Biochemist: The target is Gp46, from Burkholderiaceae, possibly a single domain of the protein. Its sequence is: MTNEAMLQKIPVVRDQDGYFIHPDLLHFWMVTMGEAEHCTDEQWAALEAQAGIKTTIYRLENENIDHPAYVSYFDNGNLDITAWDPSPEPGWWLLEISDSEDGPYAVYATHA

The starting design is a 64-residue minibinder: NRWSSLRLSRLKAAVKEFKKIMKEKGLSADEAIDIILEKYKDSFSPDTLELLEMLMKLAAKAMQ

Predicted starting complex, target first:
Amino acid sequence: MTNEAMLQKIPVVRDQDGYFIHPDLLHFWMVTMGEAEHCTDEQWAALEAQAGIKTTIYRLENENIDHPAYVSYFDNGNLDITAWDPSPEPGWWLLEISDSEDGPYAVYATHA
Amino acid sequence: NRWSSLRLSRLKAAVKEFKKIMKEKGLSADEAIDIILEKYKDSFSPDTLELLEMLMKLAAKAMQ
């Protein structure tokens, strides 16, 4: 099997609003999924299996309500999320820092 | 189910609009890109507009 080349750790360069997306994940959402705005759990699991990874998600809404990034986004309505530093635990790497209807989130990967 | 981000959903909509105006108005890719970037210039950050431009160029190449 030679599929460990996709979704592997890369340097994280956040844009001016604090957003980041791994190029292979961008390709998945913009190309592989076509016009769909969601995928099934089975499709996500297939992506994980293809890449030899497992993933988890962390949401800004689960930070302490006094956290500066929480206050900035949820209380003050700032869409800029540069105040949020969702650094992964050792052995994990970031795939995405972005937003949803429920607020900002980070996706992490590790080897399966 | 897993959902794409709000930003990606908005980018998808803009790329879809780009494809539509190219076909319906008979525009070149460059002409359609200019129209879409101008329409969304205040809706996206400069970095996101750069990404949108890249995505539209890729979509146009795939349409050839």

What is the site like?

Structural biologist: It combines acidic loops, carrying target D15, D17, E35, E37 and D99, with a hydrophobic helical patch around L26, W29 and M30. The binder meets it with its N-terminal loop and its first and third helices. All structures and outcomes here are model predictions, untested by experiment.

Biochemist: What does K16→D do in the binder's first helix?

Structural biologist: Predicted affinity is essentially unchanged, and the edit is not kept. A salt bridge with target E35 gives way to neighboring negative charges, so that pairing seems to matter little.

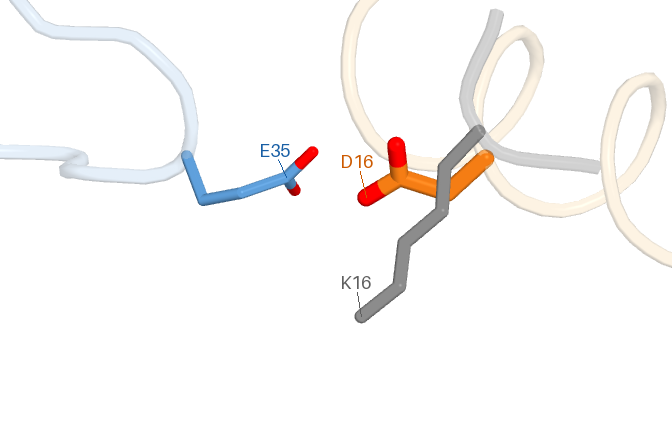
K16→D beside target E35, with the old side chain gray, the new one orange and target residues blue. In every panel, a dashed line is a polar contact in that particular model; the discussion ignores those that don't recur across predictions.

Biochemist: And N1→H/L55→V, at the N-terminus and in the third helix?

Structural biologist: Predicted affinity is higher, making this the best design so far. Histidine keeps asparagine's contacts with target H38 and D41, adding T40 and a hydrogen bond to the C39 backbone. Valine reaches target L26 as well as M30. Either edit could be responsible.

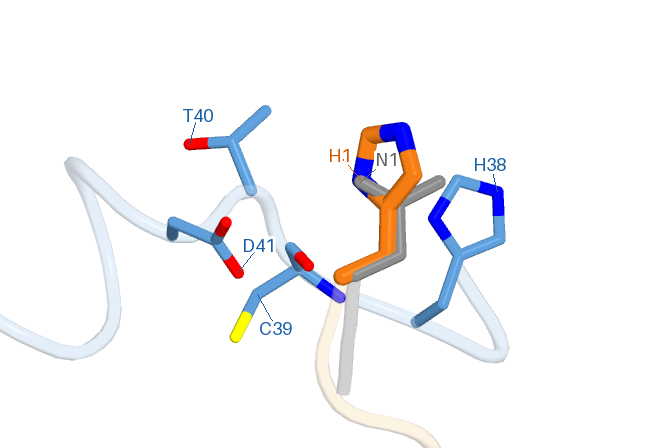
N1→H with target H38, C39, T40 and D41.

Biochemist: What about K12→M, in the first helix?

Structural biologist: It is strongly disfavored, with no reliable placement of the binder. Lysine hydrogen-bonds to the backbone of target W29, G34 and A36. Methionine is similarly long but has no amino group to offer those carbonyls, which probably explains the loss.

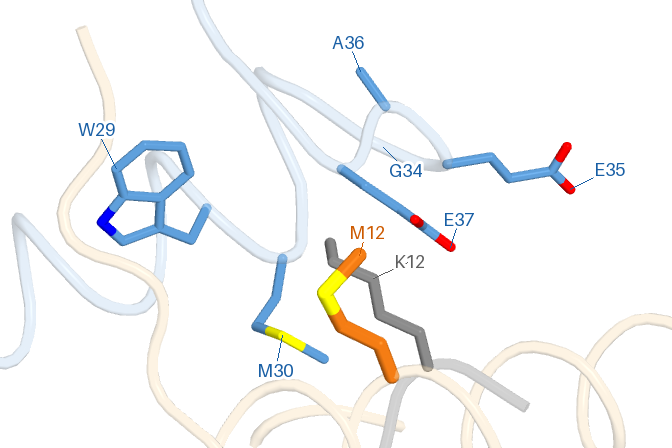
K12→M near target W29, M30 and G34 through E37.

Biochemist: How does L6→S/V55→M fare?

Structural biologist: Predicted affinity is far lower, and the binding arrangement becomes uncertain. Binder L6, opening the first helix, lies along target D99, S100 and E101. Serine would cover less of that loop, but the simultaneous change beside target L26 and M30 leaves the cause open.

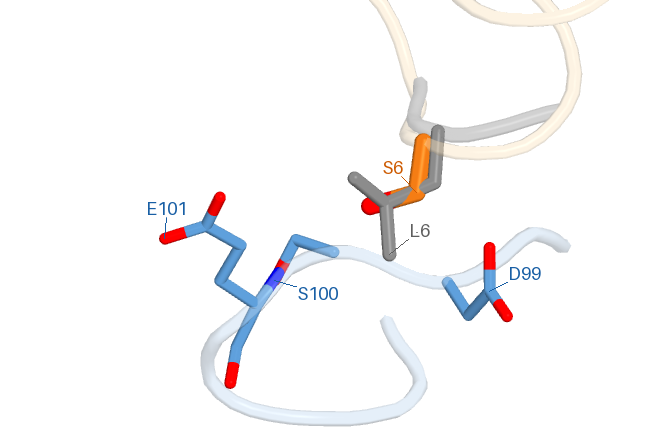
L6→S beside target D99, S100 and E101.

Biochemist: And L58→A/A62→M, late in the third helix?

Structural biologist: The pair is predicted to destabilize the complex. Methionine gains firmer contact with target V31, but alanine gives up leucine's light touch on H27, and binder L51 leaves target L26. Moving the bulk along the helix may loosen its fit.

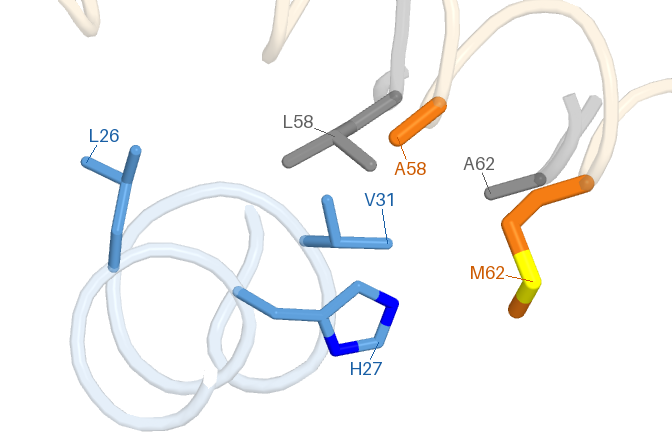
L58→A/A62→M with target L26, H27 and V31.

Biochemist: What happens with D47→T, early in that helix?

Structural biologist: The calculation shows no clear preference, so aspartate stays. Threonine removes a negative charge beside target D15 but loses a hydrogen bond to the Q16 backbone. The effects may cancel.

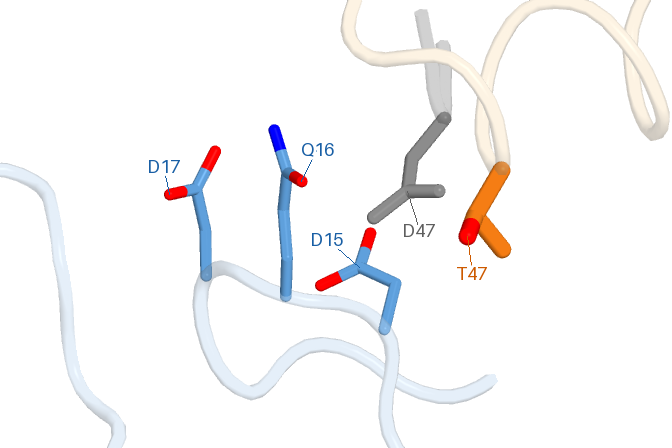
D47→T with target D15, Q16 and D17.

Biochemist: How about W3→K/V55→M?

Structural biologist: Predicted affinity is lower. In the N-terminal loop, lysine trades tryptophan's contact with target E37 for a salt bridge to E101, while methionine keeps target M30 but loses L26. Binder R2 also slips from target W29 and W44, suggesting a less well seated loop.

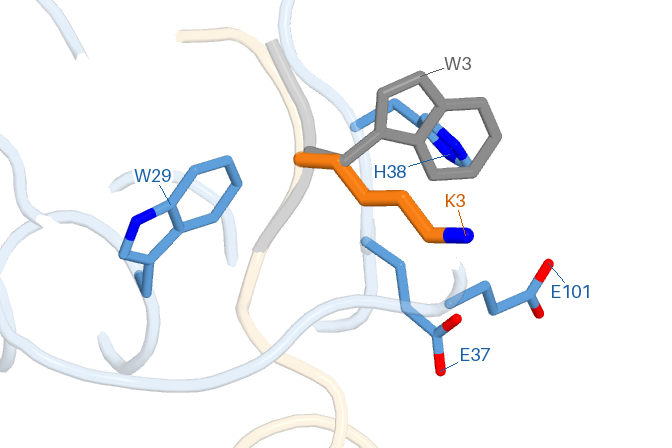
W3→K with target W29, E37, H38 and E101.

Biochemist: And R2→F, in the same loop?

Structural biologist: The calculation disfavors it. Phenylalanine keeps the backbone hydrogen bond with target C39 and touches D41 and W44, but loses W29. Arginine's long, positively charged side chain may be better suited to lying against both tryptophans.

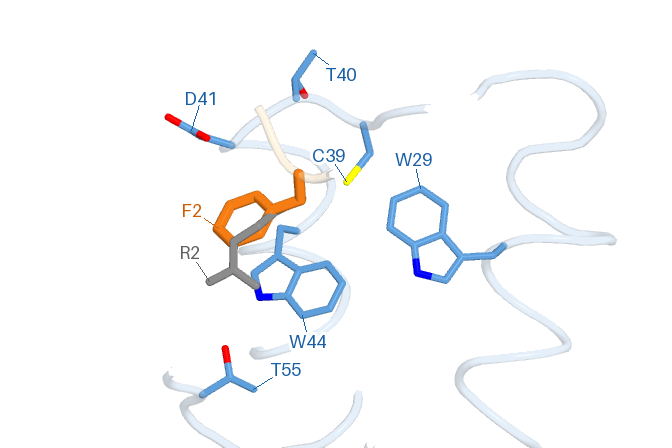
R2→F among target W29, C39, T40, D41, W44 and T55.

Biochemist: What does R2→L/S5→I give?

Structural biologist: Much lower predicted affinity, without a dependable model of the complex. Leucine lacks arginine's reach and charge, and isoleucine cannot reproduce serine's side-chain hydrogen bond to target S98. Both changes could unsettle the loop.

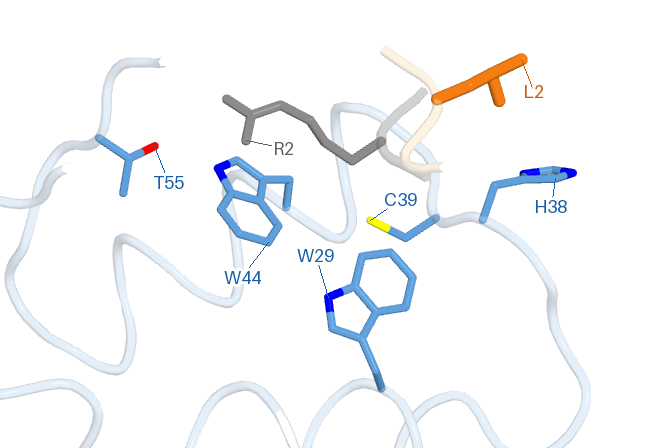
R2→L near target W29, H38, C39, W44 and T55.

Biochemist: And S5→W/L8→M?

Structural biologist: This variant is heavily disfavored, and the binder's position is unresolved. Tryptophan puts a large ring where a small hydroxyl meets target S98. Methionine alters the first helix's contact with target I21, W29 and M30. Crowding is plausible, though neither edit is isolated.

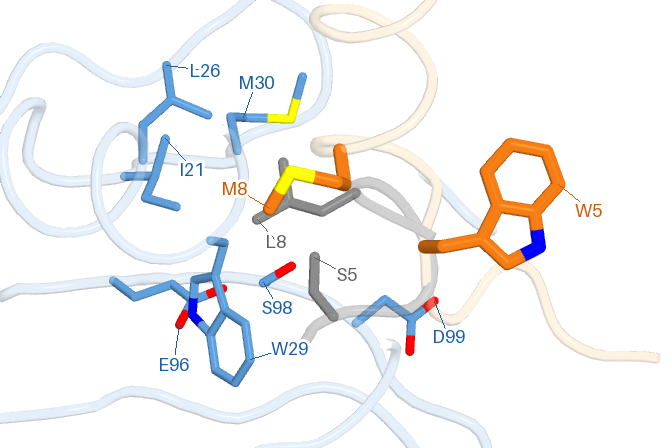
S5→W/L8→M near target I21, L26, W29, M30, E96, S98 and D99.

Biochemist: What about L6→R/L8→K?

Structural biologist: They are predicted to destabilize the complex greatly, leaving no trustworthy binding geometry. Arginine might seem suited to target D99 and E101, but lysine brings a charge to the hydrophobic patch at target I21, W29 and M30, where burying it could be costly.

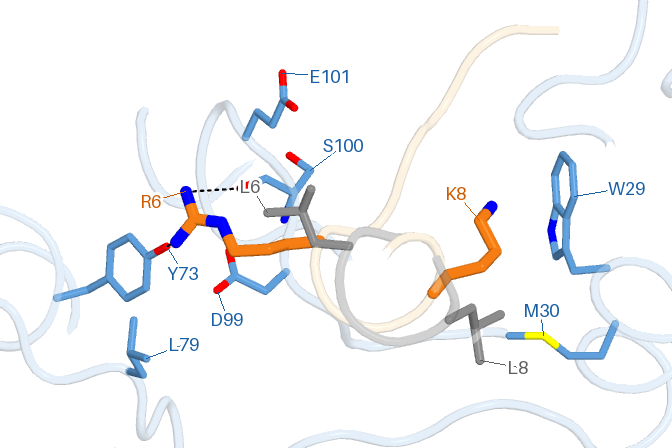
L6→R/L8→K near target W29, M30, Y73, L79, D99, S100 and E101.

Biochemist: And L6→F alone?

Structural biologist: Predicted affinity is lower. Phenylalanine keeps leucine's backbone hydrogen bond with target D99 and its contacts from D99 to E101, so the contacts don't explain the drop.

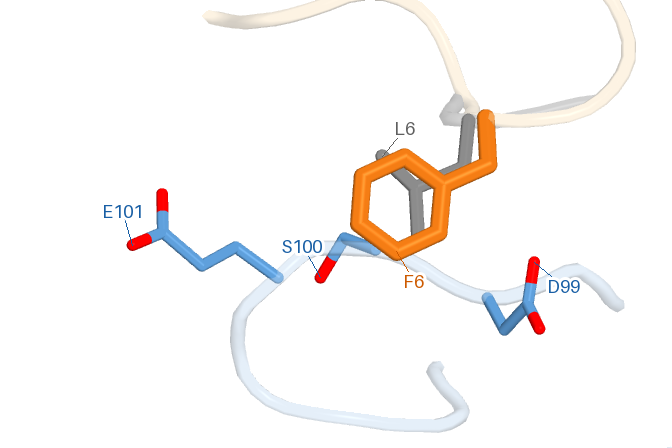
L6→F against target D99, S100 and E101.

Biochemist: How does D47→S compare?

Structural biologist: It is favored and becomes the best design so far. Like threonine, serine removes the charge beside target D15 and loses the Q16 bond, but it also hydrogen-bonds to target D17. That added bond may be the difference.

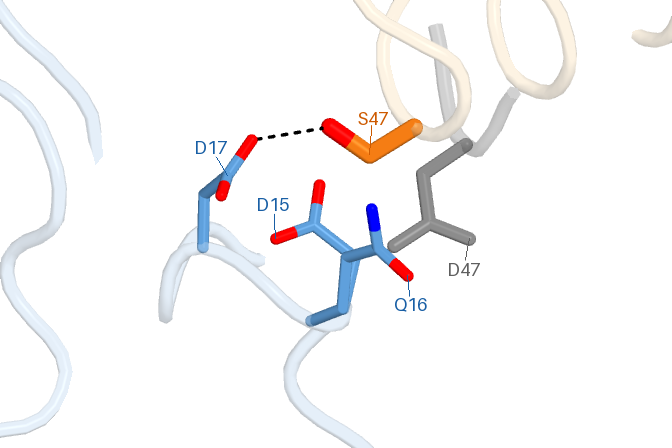
D47→S with target D15, Q16 and D17.

Biochemist: What comes of W3→N/S4→Y?

Structural biologist: The calculation disfavors them. Asparagine only grazes target E37 and H38, where tryptophan rests. Tyrosine bonds to the backbone of target W29 and A36, but serine's hydrogen bonds with the E37 backbone disappear. The new contacts apparently don't compensate.

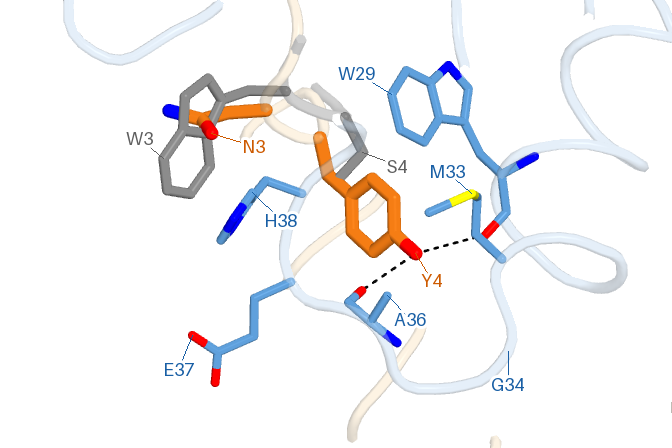
W3→N/S4→Y with target W29, M33, G34, A36, E37 and H38.

Biochemist: And T48→S/V55→M, both in the third helix?

Structural biologist: Predicted affinity is much higher, and this is now the best design so far. Locally, little explains it: serine brushes target D17, and methionine keeps M30 while losing L26. Elsewhere, binder R10 gains target L79 and a salt bridge with D99, while binder L8 and K12 leave target M30, and K12 loses its W29 bond. The binder may settle differently. Methionine at 55 also appears in two disfavored variants, so it cannot take the credit alone.

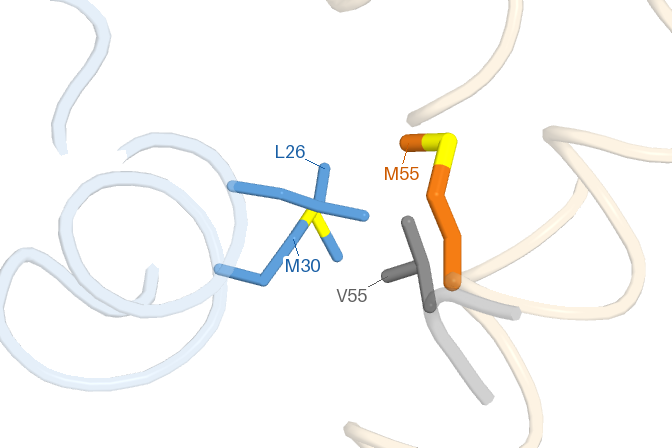
V55→M beside target L26 and M30.

Biochemist: What about S9→K/A13→P/M54→E?

Structural biologist: Together they are predicted to stabilize the complex, giving a new best design so far. In the first helix, lysine replaces serine's hydrogen bond to target E37 with packing, and its charge may suit the acidic surroundings. Position 13 makes no lasting target contact before or after, and glutamate in the third helix only skims target L26. The contacts don't single out a cause.

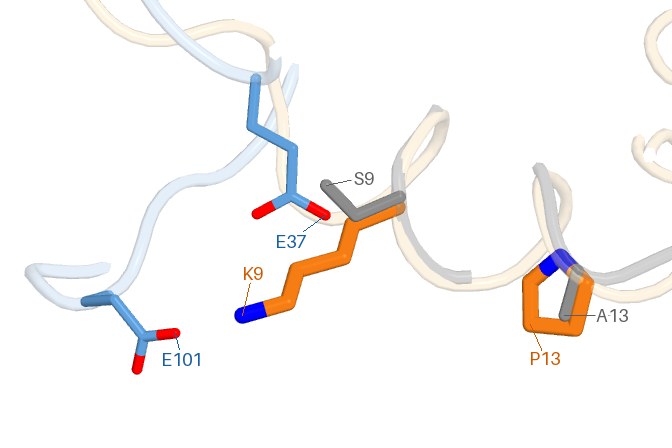
S9→K/A13→P near target E37 and E101.

Biochemist: And L8→A/L58→F?

Structural biologist: Predicted affinity is far lower. Alanine loses leucine's contacts with target L26 and W29. Binder L58 by now lies against target L26, H27, M30 and V31, and phenylalanine gains P23 but loses V31. Stripping cover from the hydrophobic patch is a likely cost, though the edits aren't separated.

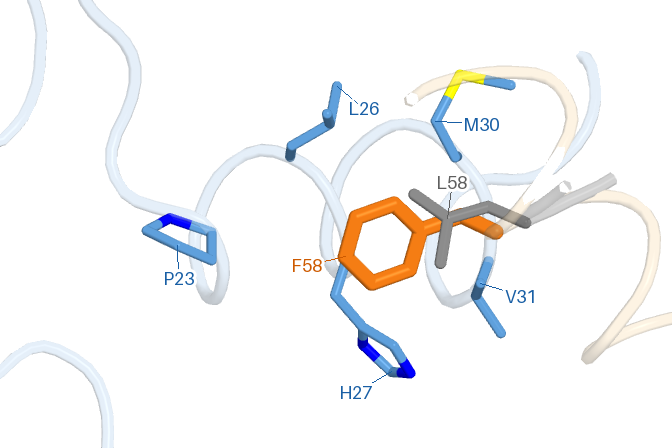
L58→F with target P23, L26, H27, M30 and V31.

Biochemist: How does R2→Y/L58→K do?

Structural biologist: It is strongly disfavored. Tyrosine keeps target W44 and the C39 backbone bond but, like phenylalanine, loses W29. Lysine retains only L26 of leucine's target partners. Both ends of the interface seem to suffer.

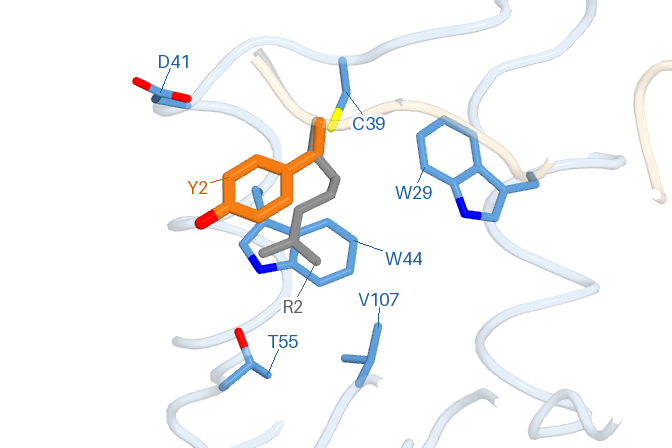
R2→Y among target W29, C39, D41, W44, T55 and V107.

Biochemist: Which design is best overall?

Structural biologist: The one carrying N1→H/S9→K/A13→P/D47→S/T48→S/M54→E/L55→M relative to the start. Its predicted affinity is much higher, and its interface is modelled with confidence. Its sequence is: HRWSSLRLKRLKPAVKEFKKIMKEKGLSADEAIDIILEKYKDSFSPSSLELLEEMMKLAAKAMQ

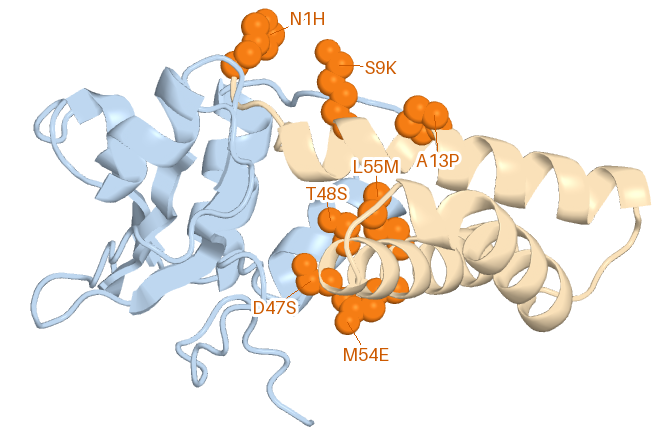
The final complex, target pale blue and binder pale orange, with side chains that differ from the start as orange spheres.

Biochemist: So what does this target want from a binder?

Structural biologist: The predictions favor an N-terminal loop that makes backbone hydrogen bonds along target E37 to D41, with arginine at binder position 2 against target W29 and W44. They favor leucine at 6 along the target's D99 loop, lysine at 12 for backbone hydrogen bonding, and a small hydroxyl at 47 that reaches target D17.

The best design also keeps tryptophan at 3 and serines at 4 and 5, and covers the target's L26 to V31 patch with binder L8, L51, M55 and L58, though edits among these come only in combinations. Its R7 and R10 pair with target aspartates, but are never varied.

The calculation argues against aromatic rings at binder positions 2 and 6, methionine at 12 and, less certainly, bulk at 4 and 5 or charged or tiny side chains at 8 and 58. A salt bridge is no guarantee of higher predicted affinity, since reversing the charge at binder position 16 makes little difference.